Mutations of a nanobody directed at a Bacillales enoyl-CoA hydratase

A protein surface that mixes charged and hydrophobic side chains poses a chemical problem: a binder must cover the nonpolar groups without stripping water from charges that it cannot pair. The site on this enoyl-CoA hydratase from Bacillales was such a surface, with acidic residues and lysine lying among leucine, valine and proline, largely in loops. All structures and outcomes below reflect a prediction model's view of the interface, and none was measured in a laboratory.

Target sequence: MTQSGVLFEVRNNIGFVHLHNPKKANALSEFLVKDLQEQVRKLSTDQRLRAIIFTGGESKSFCAGADLKERQEMNEGEIRSYVSLLRQTFNEIADLPMPTIASIKGLALGGGCELVLACDMRVMEEDAVIGLTEVSWGIIPGAGGTQRLSQLVGIGMAKKLIFTAAKLPAEQAVSLGLVEEMCPSGEAEMKALKIAEGIAANSNHSVQLAKKAINYQFKAQVNEGLLEEWACYQETIPHPDRLEGLAAFKEKRLPDYKQSAAEV

Starting nanobody: QVQLVESGGGLVQAGGTLKLSCAASGSTPEFIRMAWYRQAPGKQRELVASIFELGLAFYADSVKGRFTISKDNAENTLYLRMNSLKPEDTAVYYCKALDVDGNERFIYWGQGTQVTVSS

Predicted starting complex, target first:
Amino acid sequence: MTQSGVLFEVRNNIGFVHLHNPKKANALSEFLVKDLQEQVRKLSTDQRLRAIIFTGGESKSFCAGADLKERQEMNEGEIRSYVSLLRQTFNEIADLPMPTIASIKGLALGGGCELVLACDMRVMEEDAVIGLTEVSWGIIPGAGGTQRLSQLVGIGMAKKLIFTAAKLPAEQAVSLGLVEEMCPSGEAEMKALKIAEGIAANSNHSVQLAKKAINYQFKAQVNEGLLEEWACYQETIPHPDRLEGLAAFKEKRLPDYKQSAAEV
Amino acid sequence: QVQLVESGGGLVQAGGTLKLSCAASGSTPEFIRMAWYRQAPGKQRELVASIFELGLAFYADSVKGRFTISKDNAENTLYLRMNSLKPEDTAVYYCKALDVDGNERFIYWGQGTQVTVSS
């Protein structure tokens, strides 16, 4: 049986989208992202669904980020095409009409954190870790992280977290307003379902209108910010530091940006 | 291999003070989070306190104001100072550490140390 990059199930009008790349901690391969986008497009018109829960499925983690082995095989044009797909997919998640909840276990790093940020709400297990670690690999968050993190934690904190490539435990993520709820390990999906059932007990029409109204407050600002994010990300693609980041990953060593730094 | 070893438990009277230690040995990674948990007889293990990079700490409501978590980075040792102890604090106390290496998360537990608070 050919495997899908995501698995989908419905429980009592609540959709579950399970990321399904378990051997690679749900790394965001092109295959997974394409399958995710296709599933999200089906959800966008399904009037039976009251809420959507995104999970790590059978993986130990929600999503550890980019598939760096796949990225190593891409030329610059392929990287631009892939990141455009990722950006579009996460924007489509953010624009879903029904409420979305990320059920976070294990790691939610880099692009995995960006997926989490595209959801309306987040439930995080006490042993989970979240962060936008991209600058430690010679790139930036390229799929909405620079904008959506800022909306949740404020600009100064977002800069601190992004510039330091911070990896946050659940208590800190809740304290900063990055994550709405934390829970004991093993309980994130059940907690997310409880929230979704509470949502489903209300008027679906009113809930979706409320989401639309809430999102409008920042829509133009976020959309403009996403364009600048993309422009900035593209300047990382030819840069030697991105290549050093990939080489360090392949060689299982820390990147050395002092030796690979571009001239001023 | 990281190993965590707790010490400092024992019998104390209500209102007393204890200081627990958790020594980490093996590889010396910079743990993202270290924490104390406890498990009373017949109950589930519960979070007591956590400490993160830069010394920021989190406390369960039941111990806030009475317990202090701290870490000595030079000794790679986690502490829990417990003041104004109550019989309800009687439990086995466990040290836990969280590390991330690449795309993998690592969780380490100590074996626990018994704290008994008598009336």

Residues were numbered sequentially along each chain, without an antibody numbering scheme. In the starting model, binder R33 and K96 formed salt bridges with acidic target residues, while binder I32, F52, L98 and V100 lay over a patch made up of target L107, V129, K167 and P169. Each trial was made on the best design so far, called the working design, and compared with it.

Trial 1. L56F enlarged a CDR2 leucine that only grazed target Q172. Against the target, the variant was predicted to perform about on par with the working design, and it was not kept. F56 found no persistent contact, which suggested that the ring had nothing to bury itself against in this pose.

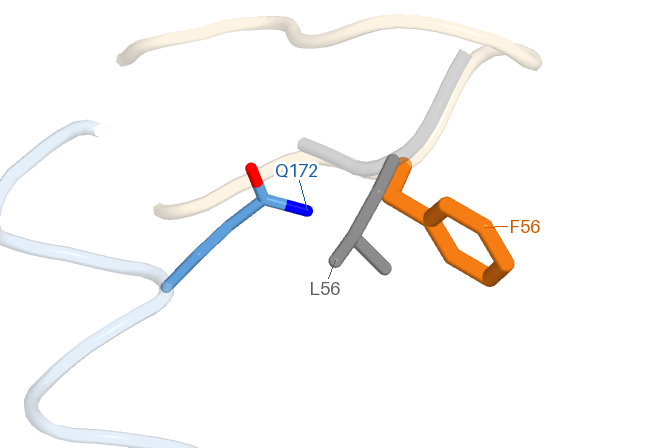
L56F near target Q172, with the old side chain in gray, the new one in orange and the target residue in blue. Each close-up shows one of several predicted models, with close polar atoms joined by dashes; the text counts only contacts that most of the models share.

Trial 2. R33F+G102I+R105N changed CDR1 and CDR3. R33 had formed salt bridges with target D127 and E171, and G102 had brushed target L107 and L109. R105 had rested on target G106, L107 and D127, hydrogen bonding to the D127 backbone. Modelled binding dropped sharply, and the mutations were discarded. The variant could not be placed reliably on the target, so no new contacts could be read. Removing two arginines near acidic residues while adding bulk at a glycine may have been too disruptive, but no single mutation could be blamed.

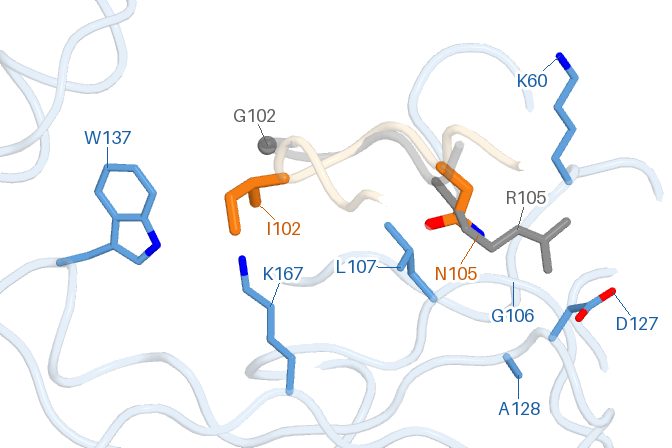
R105N and G102I, with the variant laid onto the earlier design's pose, among target residues including G106, L107, D127 and W137.

Trial 3. F52E+V100Q made two hydrophobic positions polar. F52 in CDR2 had covered target P169, E171 and Q172, and V100 in CDR3 had contacted target L107, V129 and K167. The pair was predicted to destabilize the complex and was not kept. E52 touched only Q172, while Q100 stayed on L107 and hydrogen bonded to K167. Binder L47, L54 and L56 gained contacts, but binder I32 left target P169. Reduced cover of P169 and V129, together with a carboxylate placed near target E171, probably outweighed the gains.

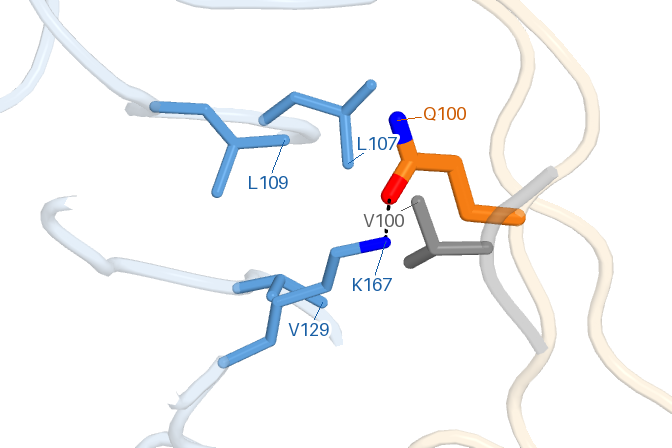
V100Q with target L107, L109, V129 and K167.

Trial 4. S50Y+L56K+V100L replaced the CDR2 serine that hydrogen bonded to target E171, the leucine that skimmed target Q172, and the valine seated on target L107, V129 and K167. The set was predicted to be strongly detrimental to binding and was dropped. No dependable bound structure emerged, so contacts could not explain the result. Crowding by a tyrosine in the space of a serine was one possibility.

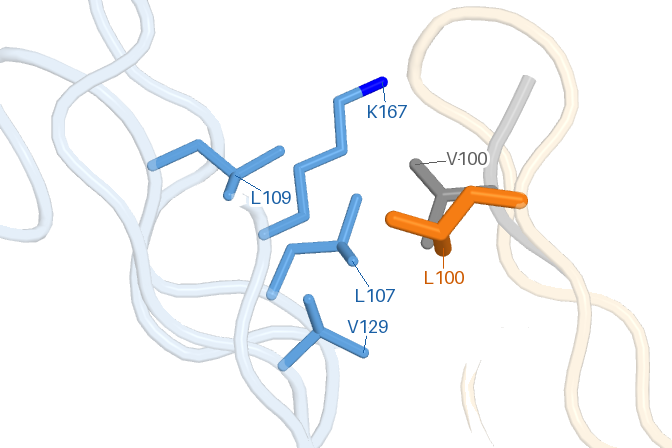
V100L with target L107, L109, V129 and K167.

Trial 5. L56I+V100L made conservative changes to the leucine beside target Q172 and the valine on target L107, V129 and K167. Given these mutations, the binder was expected to bind worse, and the working design stood. I56 remained marginal to Q172, while L100 kept V129 and K167 but lost L107. The compact valine may have fitted these strand residues better than the longer leucine, although its effect was not isolated from that of L56I.

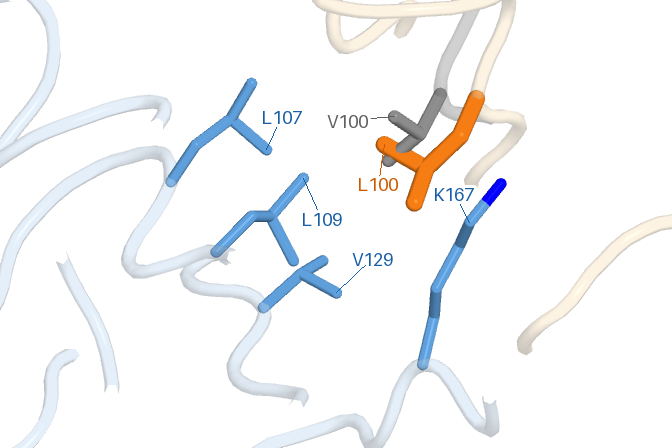
The V100L site, surrounded by target L107, L109, V129 and K167.

Trial 6. I32V+R33G+F52L shortened three side chains that met target P169. I32 in CDR1 had also touched target K167, R33 had paired with target D127 and E171, and F52 had reached target E171 and Q172. The variant was predicted to perform far worse than the working design and was set aside. Its position on the target was uncertain. Withdrawing so much surface from around P169 at once was a plausible cause.

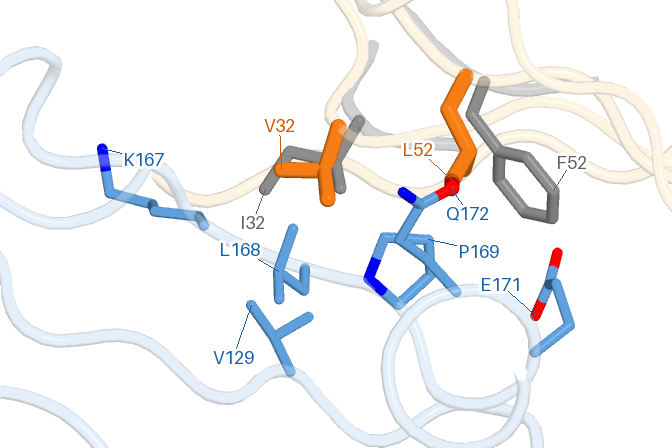
I32V and F52L with target residues including K167, P169, E171 and Q172.

Trial 7. I32K+K96T+V100T altered the isoleucine on target K167 and P169, the CDR3 lysine paired with target D127, and the valine on target L107, V129 and K167. Computed binding fell steeply, and none of the mutations was retained. The model settled on no trustworthy arrangement. Repulsion between binder K32 and target K167, loss of the salt bridge, and a hydroxyl on the hydrophobic patch could each have contributed.

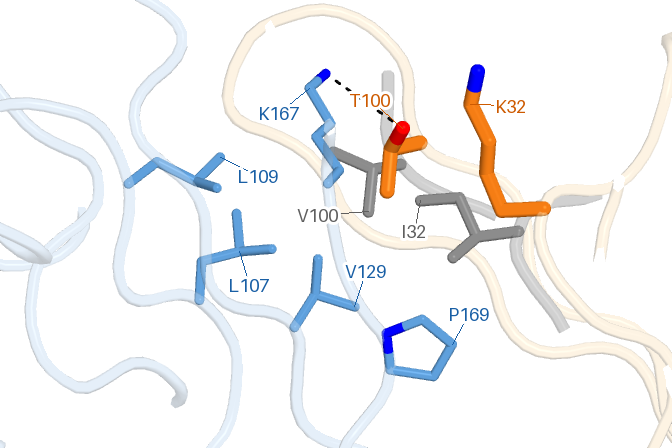
V100T and I32K with target L107, L109, V129, K167 and P169.

Trial 8. R105Q neutralized the CDR3 arginine that lay against target G106, L107 and D127 and hydrogen bonded to the D127 backbone. It was predicted to stabilize the complex and entered the working design. Q105 no longer packed against D127, but it preserved the hydrogen bond and the contacts with G106 and L107. Because the arginine had formed no salt bridge, glutamine probably supplied the useful interactions without the cost of partly burying a charge.

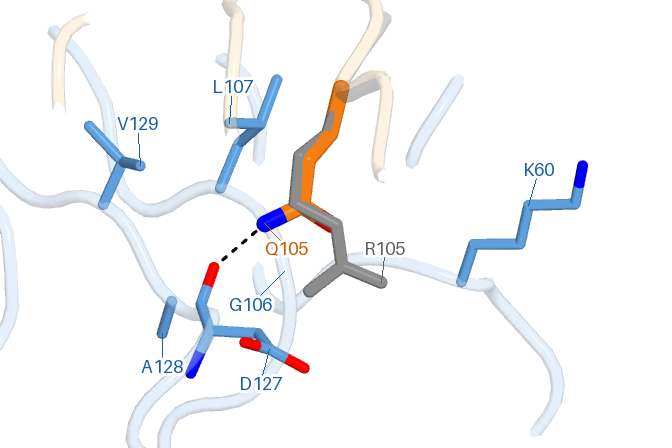
R105Q with target residues including G106, L107 and D127.

Trial 9. R33P+F52Q+F58S removed the arginine bridging target D127 and E171, along with two CDR2 rings: F52 on target P169, E171 and Q172, and F58 on target E171. Applied to this binder, the set was predicted to be highly detrimental, and it was rejected. Without a credible complex, the cause remained open. Proline may have distorted CDR1 while the two polar replacements reduced packing around E171.

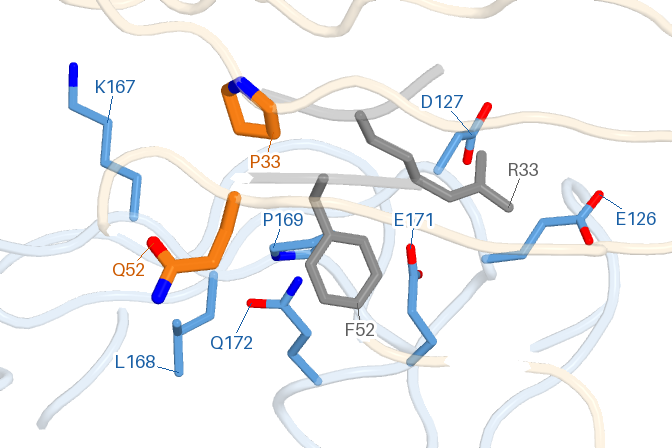
R33P and F52Q with target residues including D127, P169, E171 and Q172.

Trial 10. I32V+F58L trimmed I32, by then only in light contact with target V129, K167 and P169, and F58, which lay on target E171. The resulting binder was expected to bind worse and was not carried forward. V32 nevertheless packed against all three of those neighbours, L58 stayed on E171, and binder K96 gained a salt bridge with target E126. These contacts did not explain the decline.

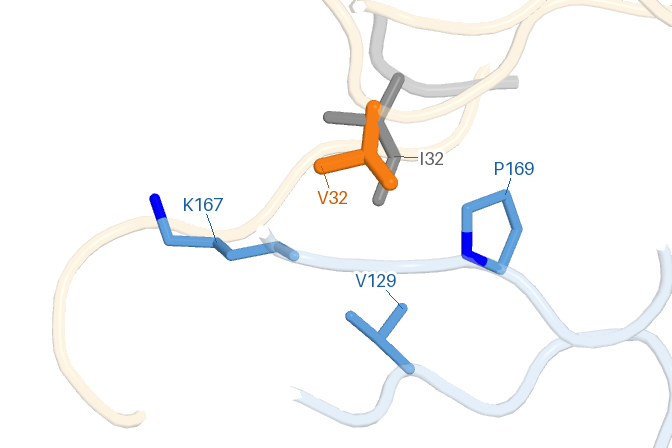
I32V with target V129, K167 and P169.

Trial 11. F52T+N103I exchanged the ring over target P169, E171 and Q172 for threonine, and the CDR3 asparagine on target A64 for isoleucine. The variant was predicted to outperform the working design and replaced it. T52 contacted only P169, and I103 remained on A64. Isoleucine may have suited the alanine methyl group better than an amide did, while threonine kept the proline contact that E52 had lost in trial 3. The two contributions were not separated.

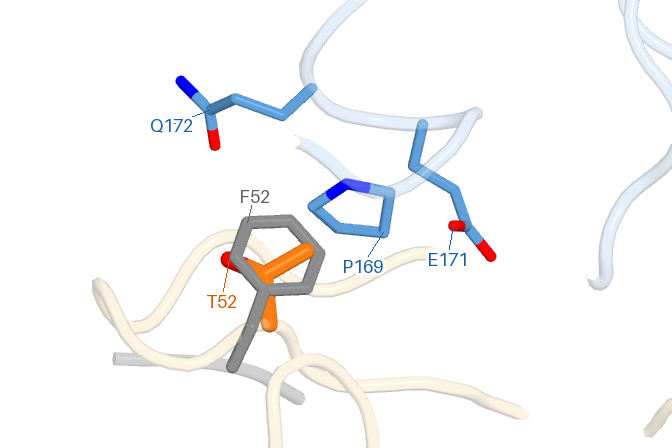
F52T with target P169, E171 and Q172.

Trial 12. I32Y+G102L+I107N changed I32, which met target K167 and P169, and two CDR3 residues: G102, at the fringe of target L109, and I107, against target D127. Modelled binding dropped greatly, and the working design was unchanged. Y32 hydrogen bonded to K167 but left P169, L102 reached target W137 and F249, and N107 scarcely met D127. Binder R33 lost its salt bridge to D127, and framework Y37 lost its hydrogen bond to target E126. The larger side chains may have shifted the binder off this acidic loop, or N107 may have held it less well.

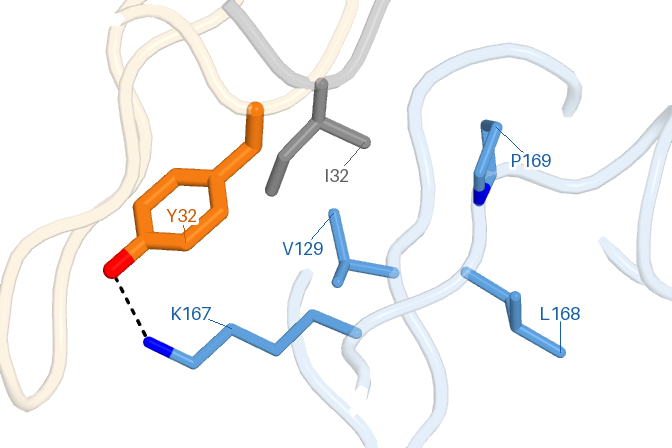
I32Y with target V129, K167, L168 and P169.

Trial 13. R33V+L56F+A57I replaced the arginine paired with target D127 and E171, the leucine now resting on target Q172, and a CDR2 alanine with no lasting target contact. With these mutations the binder was expected to bind better, and all three were adopted. V33 kept only target P169, and the I57 backbone hydrogen bonded to Q172. F56 settled among target M157, K160, L161, L168 and Q172. Binder L47, L54 and I103 gained contacts, while binder Y37 left target E126 and I32 left P169. The binder appeared to have shifted, trading salt bridges for hydrophobic burial. Since L56F alone had been neutral in trial 1, the ring probably reached this patch only with help from the accompanying or previously adopted mutations.

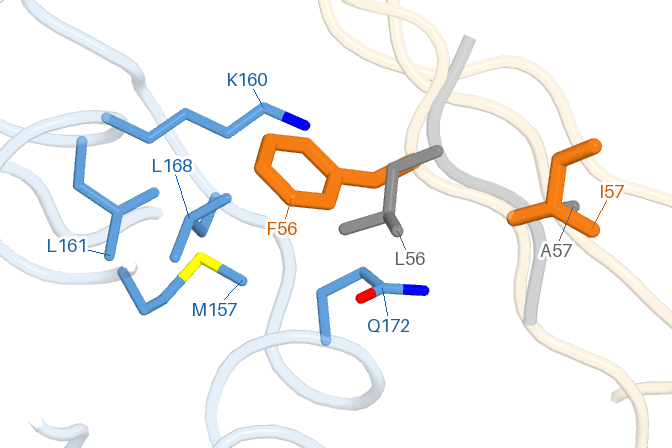
L56F and A57I, with the old binder laid onto the new pose, beside target M157, K160, L161, L168 and Q172.

Trial 14. I32V+L54E+F58L+L98I involved all three CDRs. I32 had touched target K167, L54 target A166, F58 target E171, and L98 target D127 and V129. The set was predicted to stabilize the complex and was kept. E54 in CDR2 lay on target T164 and A166, formed a salt bridge with K167 and hydrogen bonded to its backbone. V32 stayed on K167, I98 kept V129, and L58 spread over target E171, Q172 and S175. Binder S50 moved its hydrogen bonding from E171 to Q172, and binder Y37 bonded to E171, while T52 lost target P169 and F56 lost target M157. The new charge pair was a likely contributor, though not an isolated one. I32V+F58L had been unfavorable in trial 10, so its effect either depended on context or was outweighed here.

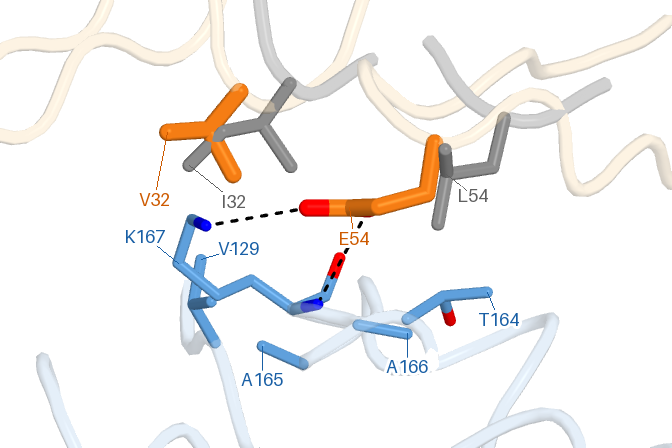
L54E and I32V with target V129, T164, A165, A166 and K167.

The best design overall carried I32V+R33V+F52T+L54E+L56F+A57I+F58L+L98I+N103I+R105Q. It was predicted to bind far better than the starting nanobody, and its interface was modelled with confidence.

Final sequence: QVQLVESGGGLVQAGGTLKLSCAASGSTPEFVVMAWYRQAPGKQRELVASITEEGFILYADSVKGRFTISKDNAENTLYLRMNSLKPEDTAVYYCKAIDVDGIEQFIYWGQGTQVTVSS

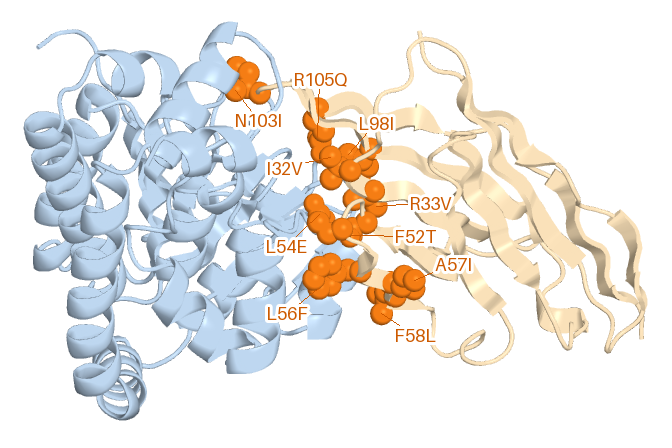
The whole final complex, with the target in pale blue, the binder in pale orange and the side chains that differ from the start as orange spheres.

Taken together, the predictions favored a binder that engaged the target segment from K160 to S175 mainly through CDR2. This involved an aromatic residue at binder position 56 against target K160, L161 and L168, and acidic residues at 53 and 54 paired with target K167. Binder Y37 and S50 supplied hydrogen bonds to target E171 and Q172, with aliphatic side chains at 32, 33, 47 and 58 packed alongside. In CDR3, the favored design had lysine at 96 and isoleucine at 107 against target D127, and compact branched residues at 98 and 100 on target V129 and L107. It also had a hydrophobic residue at 103 near target A64 and a neutral amide at 105, the only gain traced to a single mutation.

The predictions disfavored combinations that replaced binder V100, put bulk at 102, placed lysine or tyrosine at 32, or set an acid at 52 near target E171, although none of these was tested alone. The salt bridges of binder R33 proved dispensable, but their removal was favored only in a variant that also gained hydrophobic packing through CDR2.